This site asks a binder to solve a mixed chemical problem: its helices are crowded with acidic and basic side chains, broken by serines and a few nonpolar groups, including two tryptophans. A partner has to cover nonpolar surface while compensating the polar groups it takes away from water. The target is a coiled coil domain-containing protein from Desulfobacteraceae, possibly just one domain of it, and the binder is a 119-residue nanobody.

Target sequence: MSTKDKLIKNLESQITAWEKEAEAKQAEAEKKQARAENEKAGAALKEEFTEKIRSLQSDIEAAKEKLKEIKSAGEDRMADLKRQVSDWLG

Starting nanobody: QVQLQESGGGLVQAGGSLRLSCAASGSTSGLNQMGWYRQAPGKLRELVAAITSFGVTNYADSVKGRFTISRDNAKNTVYLQMNSLKAEDTAVYYCNAIRRRSGNQYDYWGQGTQVTVSS

Predicted starting complex, target first:
């Protein structure tokens, strides 16, 4: 498996994991909002979860854009692209 | 540990401009996003703008076309250029950074900087 293929696979796996996390957070938010003691507490919980889901979706979008760049790049760019993704994902 | 330090807040006349900066220090590798939230008295803290390390941006509708977020990854610094300021932009502006690891999201917050827009 080439460096390019490995990088694509790793980033696709990360995207899938984040998409599942976003779905789980949406379900959790709906459950907690339904159990809130009052309307104000429910609205505050909804706002907090909305921002966490939005931020996760932004990272998913960024990963998908980087994936397109990797797929179109030549081998001379793979070391740099691997470093960028590694720095970003930790 | 990540520390966030805001600067650039202050008093400005309506229609004016300010530029906020936020420098991250400490263990800054793997910061997926940086951004700005604001909170006015009696209101919930709301997103103003956010940017990923690869340049994907989000803006609140109320600031689109007036505010621009940018990021210098080498300096771990995020900037918010605020133009055409209005009285309703008056708030404490908080820098935020997000790290994601193994299904966990870690949020880091600055202490905030006051922006006051006078008529």
């Amino acid at each position: 498996m080439s460096t390019k293929d490995k990088l694509i696979k790793n980033l696709e796996s990360q995207i899938t994991a984040w998409e599942k996390e976003a779905e789980a957070k949406q379900a959790e938010a709906e459950k907690k909002q339904a159990r809130a003691e009052n309307e104000k507490a429910g609205a505050a919980l909804k706002e907090e979860f909305t921002e966490k889901i939005r931020s996760l979706q932004s990272d998913i979008e960024a990963a998908k854009e980087k994936l397109k760049e990797i797929k179109s790049a030549g081998e001379d760019r793979m070391a740099d692209l691997k470093r960028q993704v590694s720095d970003w994902l930790g | 540990q990540v520390q966030l330090q805001e600067s650039g807040g202050g008093l400005v006349q309506a229609g004016g401009s300010l530029r906020l900066s936020c420098a991250a220090s400490g263990s800054t590798s793997g910061l997926n996003q940086m951004g700005w939230y604001r909170q006015a008295p009696g209101k919930l803290r709301e997103l103003v703008a956010a940017i990923t390390s690869f340049g994907v941006t989000n803006y609140a509708d109320s600031v689109k076309g007036r505010f621009t977020i940018s990021r210098d990854n080498a300096k771990n610094t995020v900037y918010l250029q605020m133009n055409s300021l209005k009285a309703e932009d008056t708030a404490v502006y908080y820098c935020n950074a997000i790290r994601r690891r193994s299904g966990n999201q870690y949020d880091y917050w600055g202490q905030g900087t006051q922006v006051t827009v006078s008529s």

Nothing here is measured in a lab: every structure is modelled, and every effect is judged from the predicted interface. Nanobody residues are numbered sequentially along the chain, not by an antibody scheme. Each step applies swaps to the running best, initially the starting nanobody, and is compared with it.

## Step 1: G30T, S53R, R100K

These swaps are predicted to be strongly deleterious, and the variant has no reliable binding pose. In the starting design, CDR3 Arg100 lies against the target's Trp18, Leu56 and Asp59, hydrogen-bonds to its Ser55 and forms a salt bridge with Asp59. Lysine keeps the charge but lacks the flat guanidinium group that can bond in several directions. That may matter, though the nanobody's Gly30 and Ser53, both near target Trp88, also change.

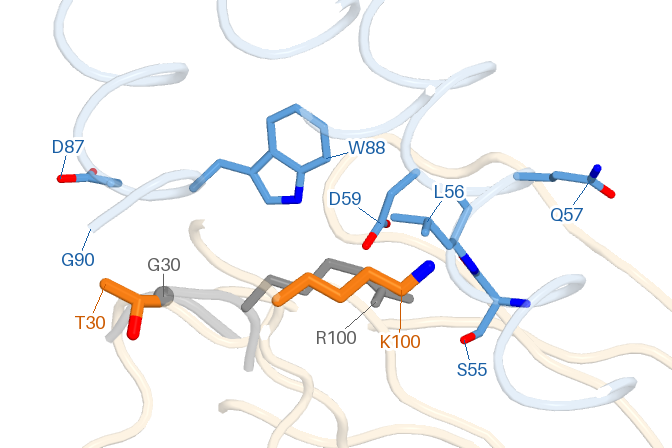
R100K and G30T laid onto the earlier pose near target Ser55, Asp59 and Trp88, with old side chains gray, new ones orange and target residues blue. In every panel, a dashed line is a polar contact in that particular model; some don't hold up in repeat predictions, and the text doesn't count them.

## Step 2: N32K, Q33E, S53L

The trio is predicted to destabilize the complex severely. In the running best, CDR1 Asn32 rests on target Trp88, CDR2 Ser53 hydrogen-bonds to that tryptophan, and CDR1 Gln33 bonds to target Ser55 and Asp59. Leucine cannot replace the serine's bond, and two charges arrive at once. With no dependable pose, the cause stays open.

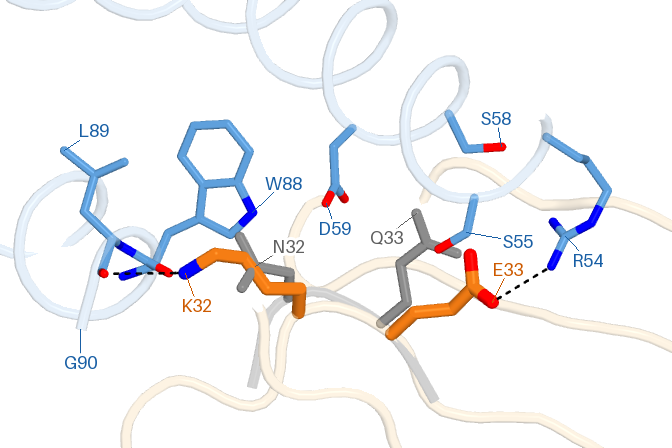
Q33E and N32K with target Ser55, Asp59 and Trp88.

## Step 3: F54Y, R100Q

This pair is predicted to be highly deleterious and yields no trustworthy pose. CDR2 Phe54 normally sits against the target's Ala62, Lys66 and Trp88, where tyrosine would add a hydroxyl needing room and a partner. Glutamine at nanobody position 100 cannot form the salt bridge to target Asp59. Either change could be responsible.

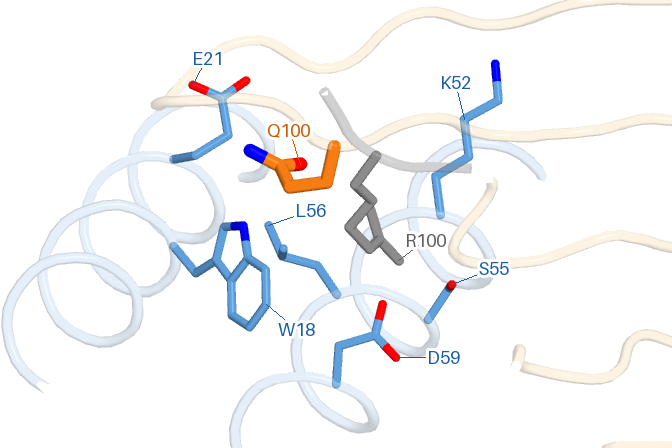
R100Q with target Trp18, Ser55, Leu56 and Asp59.

## Step 4: Q33R, Q105N

Together these are predicted to destabilize the complex greatly, leaving its pose uncertain. CDR3 Gln105 only grazes the target's Lys52 and Ser55, so suspicion falls on the more engaged Gln33. Arginine there might pair with target Asp59, but its length and charge may fit poorly close to target Arg54.

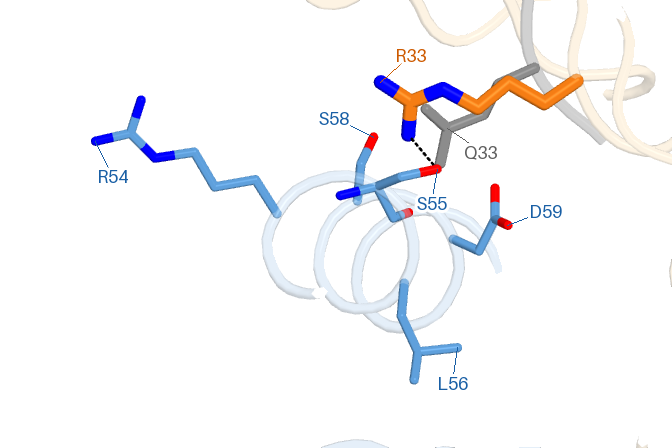
Q33R with target Arg54, Ser55 and Asp59.

## Step 5: N32V, F54N, V56L

A strongly deleterious effect is predicted, and no clear pose emerges. Asparagine at nanobody position 54 removes the ring beside target Trp88, while valine replaces the polar Asn32 that also meets it. CDR2 Val56, against target Glu61 and Ala62, grows by one carbon. Losing the aromatic contact is a plausible cause, though unproven.

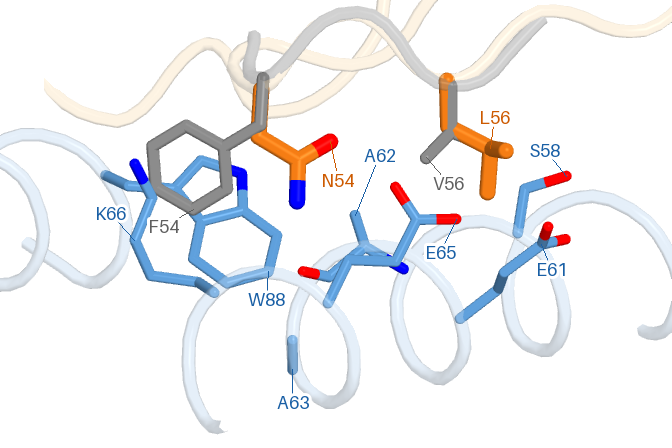
F54N and V56L laid onto the earlier pose beside target Glu61, Ala62, Lys66 and Trp88.

## Step 6: N32F, S53V, V56Y

The combination is predicted to be very destabilizing. Two large rings replace compact nanobody side chains, one facing target Trp88 and the other target Glu61 and Ala62, while valine removes the hydroxyl of Ser53. Crowding or the missing hydrogen bond could explain this, but the model is too uncertain to tell.

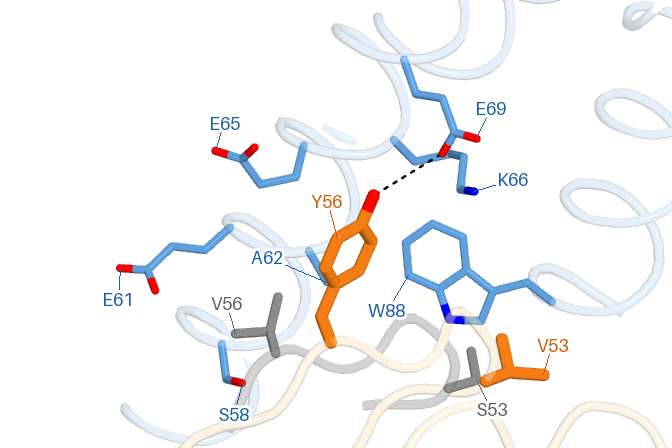
V56Y and S53V with target Glu61, Ala62 and Trp88.

## Step 7: N32E, G103H

These two are predicted to be sharply deleterious, with no credible pose. Glutamate at nanobody position 32 would put a negative charge by target Trp88 and near Asp59. CDR3 Gly103 merely brushes target Glu21, but replacing a glycine can restrict a loop's shape, so it too remains a suspect.

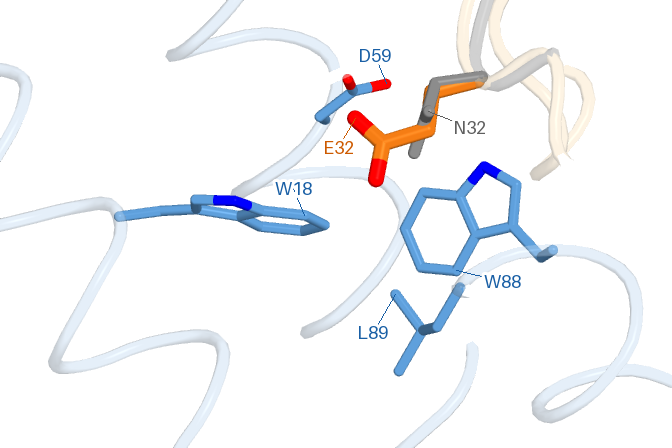
N32E laid onto the earlier pose among target Trp18, Asp59, Trp88 and Leu89.

## Step 8: F54E, N58D, R100W

This set is predicted to destabilize the complex heavily, and the nanobody cannot be placed reliably. It loses the Phe54 ring and the Arg100 salt bridge, while CDR2 Asn58, which bonds to target Arg54 and Ser58, turns acidic. Net charge falls by three units opposite a helix bearing several carboxylates, which may add repulsion.

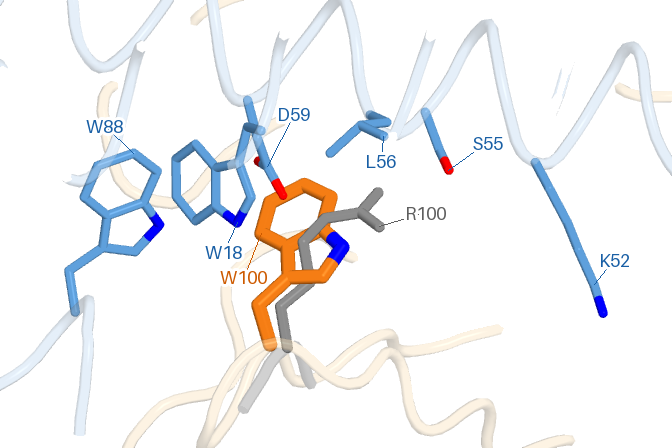
R100W laid onto the earlier pose near target Trp18, Leu56 and Asp59.

## Step 9: S53Y, N58Y

The two tyrosines are predicted to be beneficial, and this variant becomes the running best. Nanobody Tyr53 trades the serine's hydrogen bond for packing against target Asp87 and Trp88. Nanobody Tyr58 likewise gives up hydrogen bonds to lie against target Arg54. Elsewhere, the nanobody's Gln33 gains a bond to the Ser55 side chain, its Leu44 leaves target Glu47, and its Arg100 packs less against Asp59 but keeps the salt bridge. Broader ring contact may outweigh the lost bonds, though neither tyrosine is tested alone.

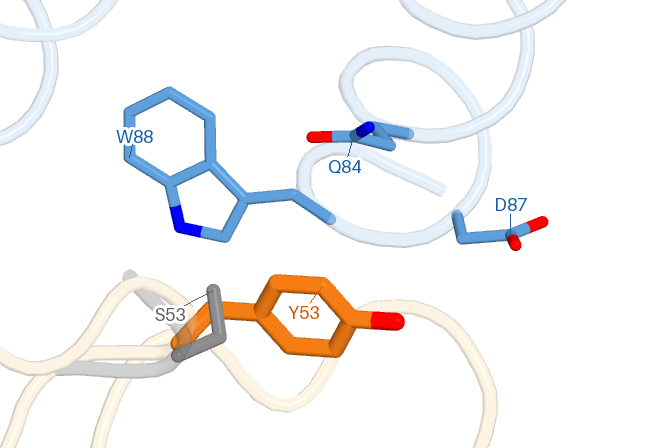
S53Y with target Gln84, Asp87 and Trp88.

## Step 10: G30D, Y53D

Two aspartates are predicted to be severely deleterious, giving no dependable pose. In the running best, CDR1 Gly30 makes a backbone-to-backbone hydrogen bond with target Asp87, and nanobody Tyr53 covers Asp87 and Trp88. The swaps remove that ring and bring two carboxylates toward an acidic residue, so repulsion is a reasonable inference.

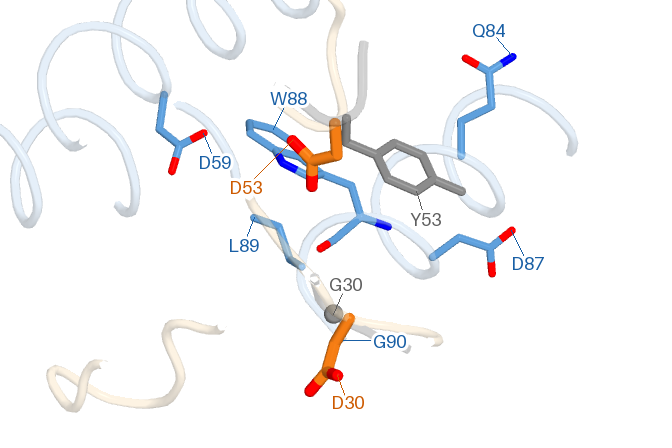
Y53D and G30D laid onto the earlier pose near target Asp87 and Trp88.

## Step 11: G30T, Q33D, R101L

The prediction is strong destabilization, with the pose unresolved. Aspartate is shorter than the nanobody's Gln33 and may face target Asp59 without reaching the former bonding partners. Threonine adds a branched side chain at Gly30, beside target Asp87. CDR3 Arg101 has no persistent target contact, so any effect of replacing it is probably indirect.

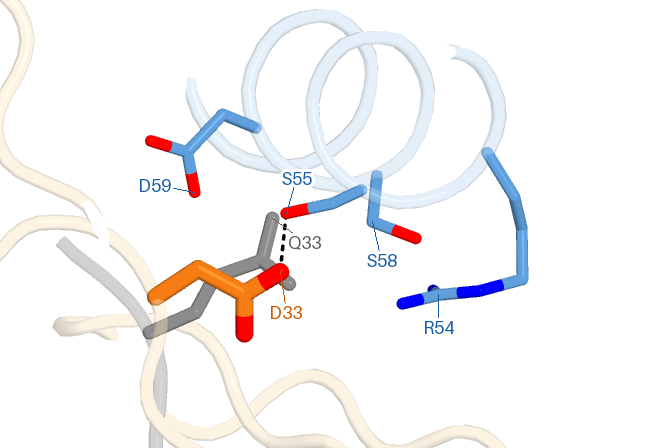
Q33D with target Arg54, Ser55, Ser58 and Asp59.

## Step 12: G30I, L31H, Y58R

These swaps are predicted to be deleterious. Nanobody Arg58 gains a salt bridge to target Glu51, but lies against the like-charged Arg54. In CDR1, Ile30 packs against target Asp87 in place of the backbone bond, and His31 loses leucine's light touch on Trp88. Three other nanobody contacts go: Gln33's bond to Asp59, Leu47's packing with Arg54 and Tyr53's with Asp87. The new salt bridge apparently does not repay these costs.

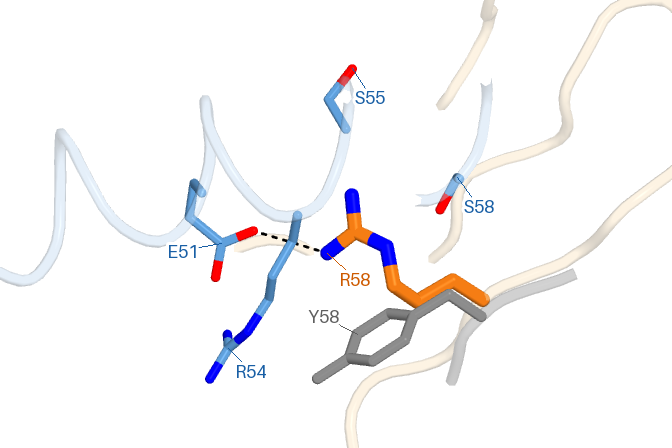
Y58R with target Glu51, Arg54 and Ser58.

## Step 13: F54L, Y58N, I98N

This variant is predicted to destabilize the complex markedly. Nanobody Leu54 still meets target Lys66 and Trp88, but touches Ala62 where phenylalanine reached Gln84. The nanobody's Asn58, Asn98 and Asn32 gain hydrogen bonds to target Ser58, Ser55 and Asp59, respectively, while its Gly30 loses the Asp87 bond and its Gln33 stops packing against Asp59. Extra hydrogen bonds are no guarantee of improvement. The missing ring may matter, but the contacts do not fully explain so large a drop.

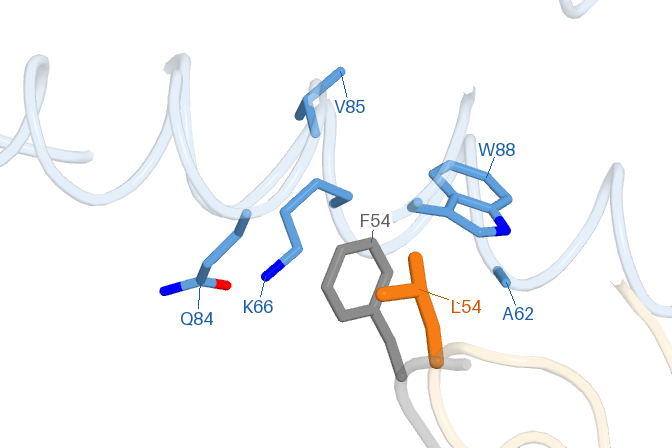
F54L with target Ala62, Lys66, Gln84 and Trp88.

## Step 14: G30A, N32Q, V56L

These small enlargements are predicted to be strongly beneficial and are carried into the running best. Nanobody Asn32 had only light contacts, whereas the longer Gln32 packs against target Trp18 and hydrogen-bonds to the Trp88 backbone. The nanobody's Ala30 gives up the Asp87 bond and skims the target's C-terminus, its Leu56 packs against Glu61, and its Gln33 gains a bond to Ser58. Glutamine's reach is an attractive explanation, though the credit is shared. V56L also appeared in step 5, so that loss was no verdict on leucine itself.

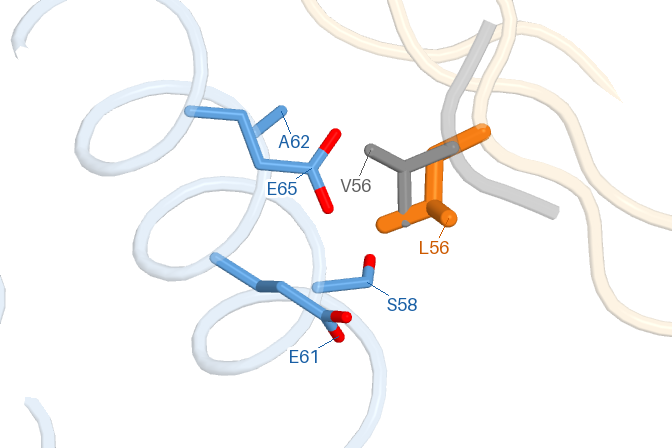
V56L with target Ser58, Glu61, Ala62 and Glu65.

## Step 15: Q33E, Y58N, I98V

The three swaps are predicted to stabilize the complex, making this the running best. Nanobody Glu33 forms a salt bridge with target Arg54, keeps bonds to Ser55 and Ser58, and bonds to Asp59 through its backbone, although it sits near the like-charged Glu51. The nanobody's restored Asn58 bonds to target Ser58, its Val98 grazes Ser55 as isoleucine did, and its Gln32 adds another bond to Trp88. The salt bridge may drive the gain, but Q33E and Y58N each appeared in a losing variant, so the accompanying residues seem to matter.

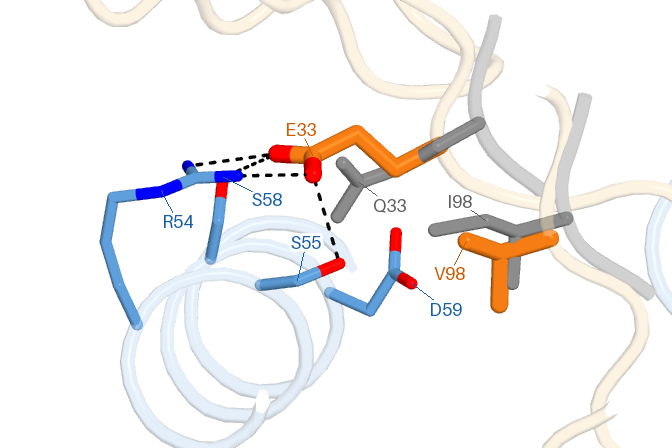
Q33E and I98V with target Arg54, Ser55, Ser58 and Asp59.

## Step 16: T52R, F54H, G103S

This set is predicted to be strongly deleterious. The pose shifts: CDR2 Arg52 forms a salt bridge with target Asp59, replacing threonine's packing against Ser58 and Ala62. Nanobody His54 also bonds to Asp59, abandoning the target's Lys66, Gln84 and Trp88. The nanobody's Ser103 has no lasting contact, and its Gln32 loses Trp18 and a bond to Trp88. Even with nanobody Arg100 now pairing with target Glu21, the new polar contacts seem a poor exchange for the hold on the tryptophans.

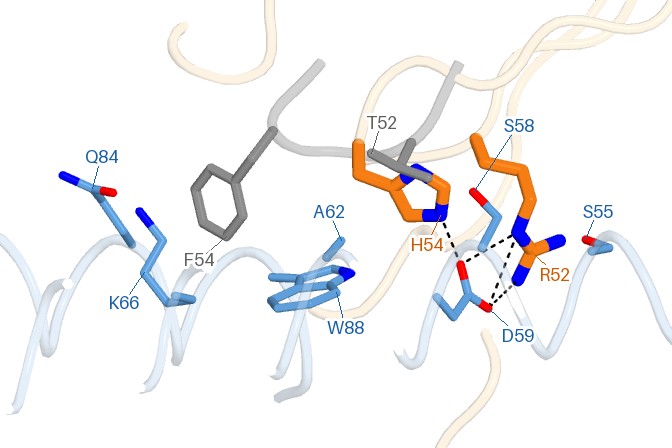
F54H and T52R with target Ser55, Asp59, Lys66 and Trp88.

## What this target wants

The best design overall comes from step 15 and carries G30A, N32Q, Q33E, S53Y, V56L and I98V. It is predicted to be far better than the start, with a confidently modelled interface.

Final nanobody: QVQLQESGGGLVQAGGSLRLSCAASGSTSALQEMGWYRQAPGKLRELVAAITYFGLTNYADSVKGRFTISRDNAKNTVYLQMNSLKAEDTAVYYCNAVRRRSGNQYDYWGQGTQVTVSS

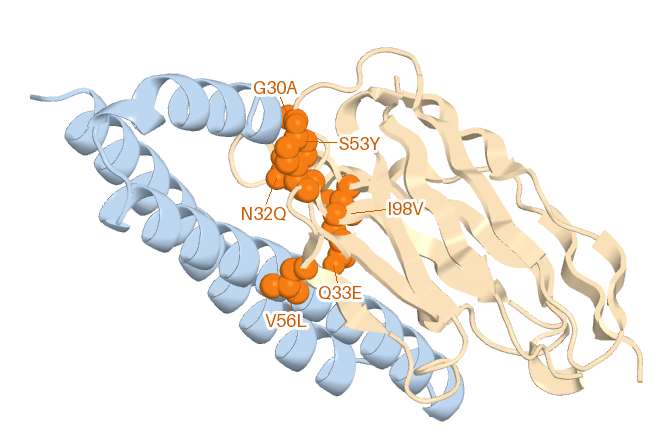
The whole final complex, with the target pale blue, the nanobody pale orange and side chains that differ from the start as orange spheres.

The predictions favor aromatic rings around target Trp88, supplied by nanobody Tyr53 and Phe54, with Gln32 long and polar enough to bond to it while reaching Trp18. Along the central target helix, they favor charges with matching partners: nanobody Glu33 opposite Arg54 and Arg100 opposite Asp59, both also bonding to Ser55. The nanobody's Thr52 and Leu56 provide modest packing around target Ala62, and its Asn58 bonds to Ser58. Framework Tyr37 and Leu47 meet target Glu51 and Arg54, respectively.

The predictions disfavor replacing nanobody Phe54 or Arg100, since every variant that does so fares much worse. They also argue against anything larger than alanine at nanobody position 30, acids near target Asp87, and salt bridges gained at the expense of tryptophan contacts. Because every step combines swaps, these preferences are inferences from groups of changes.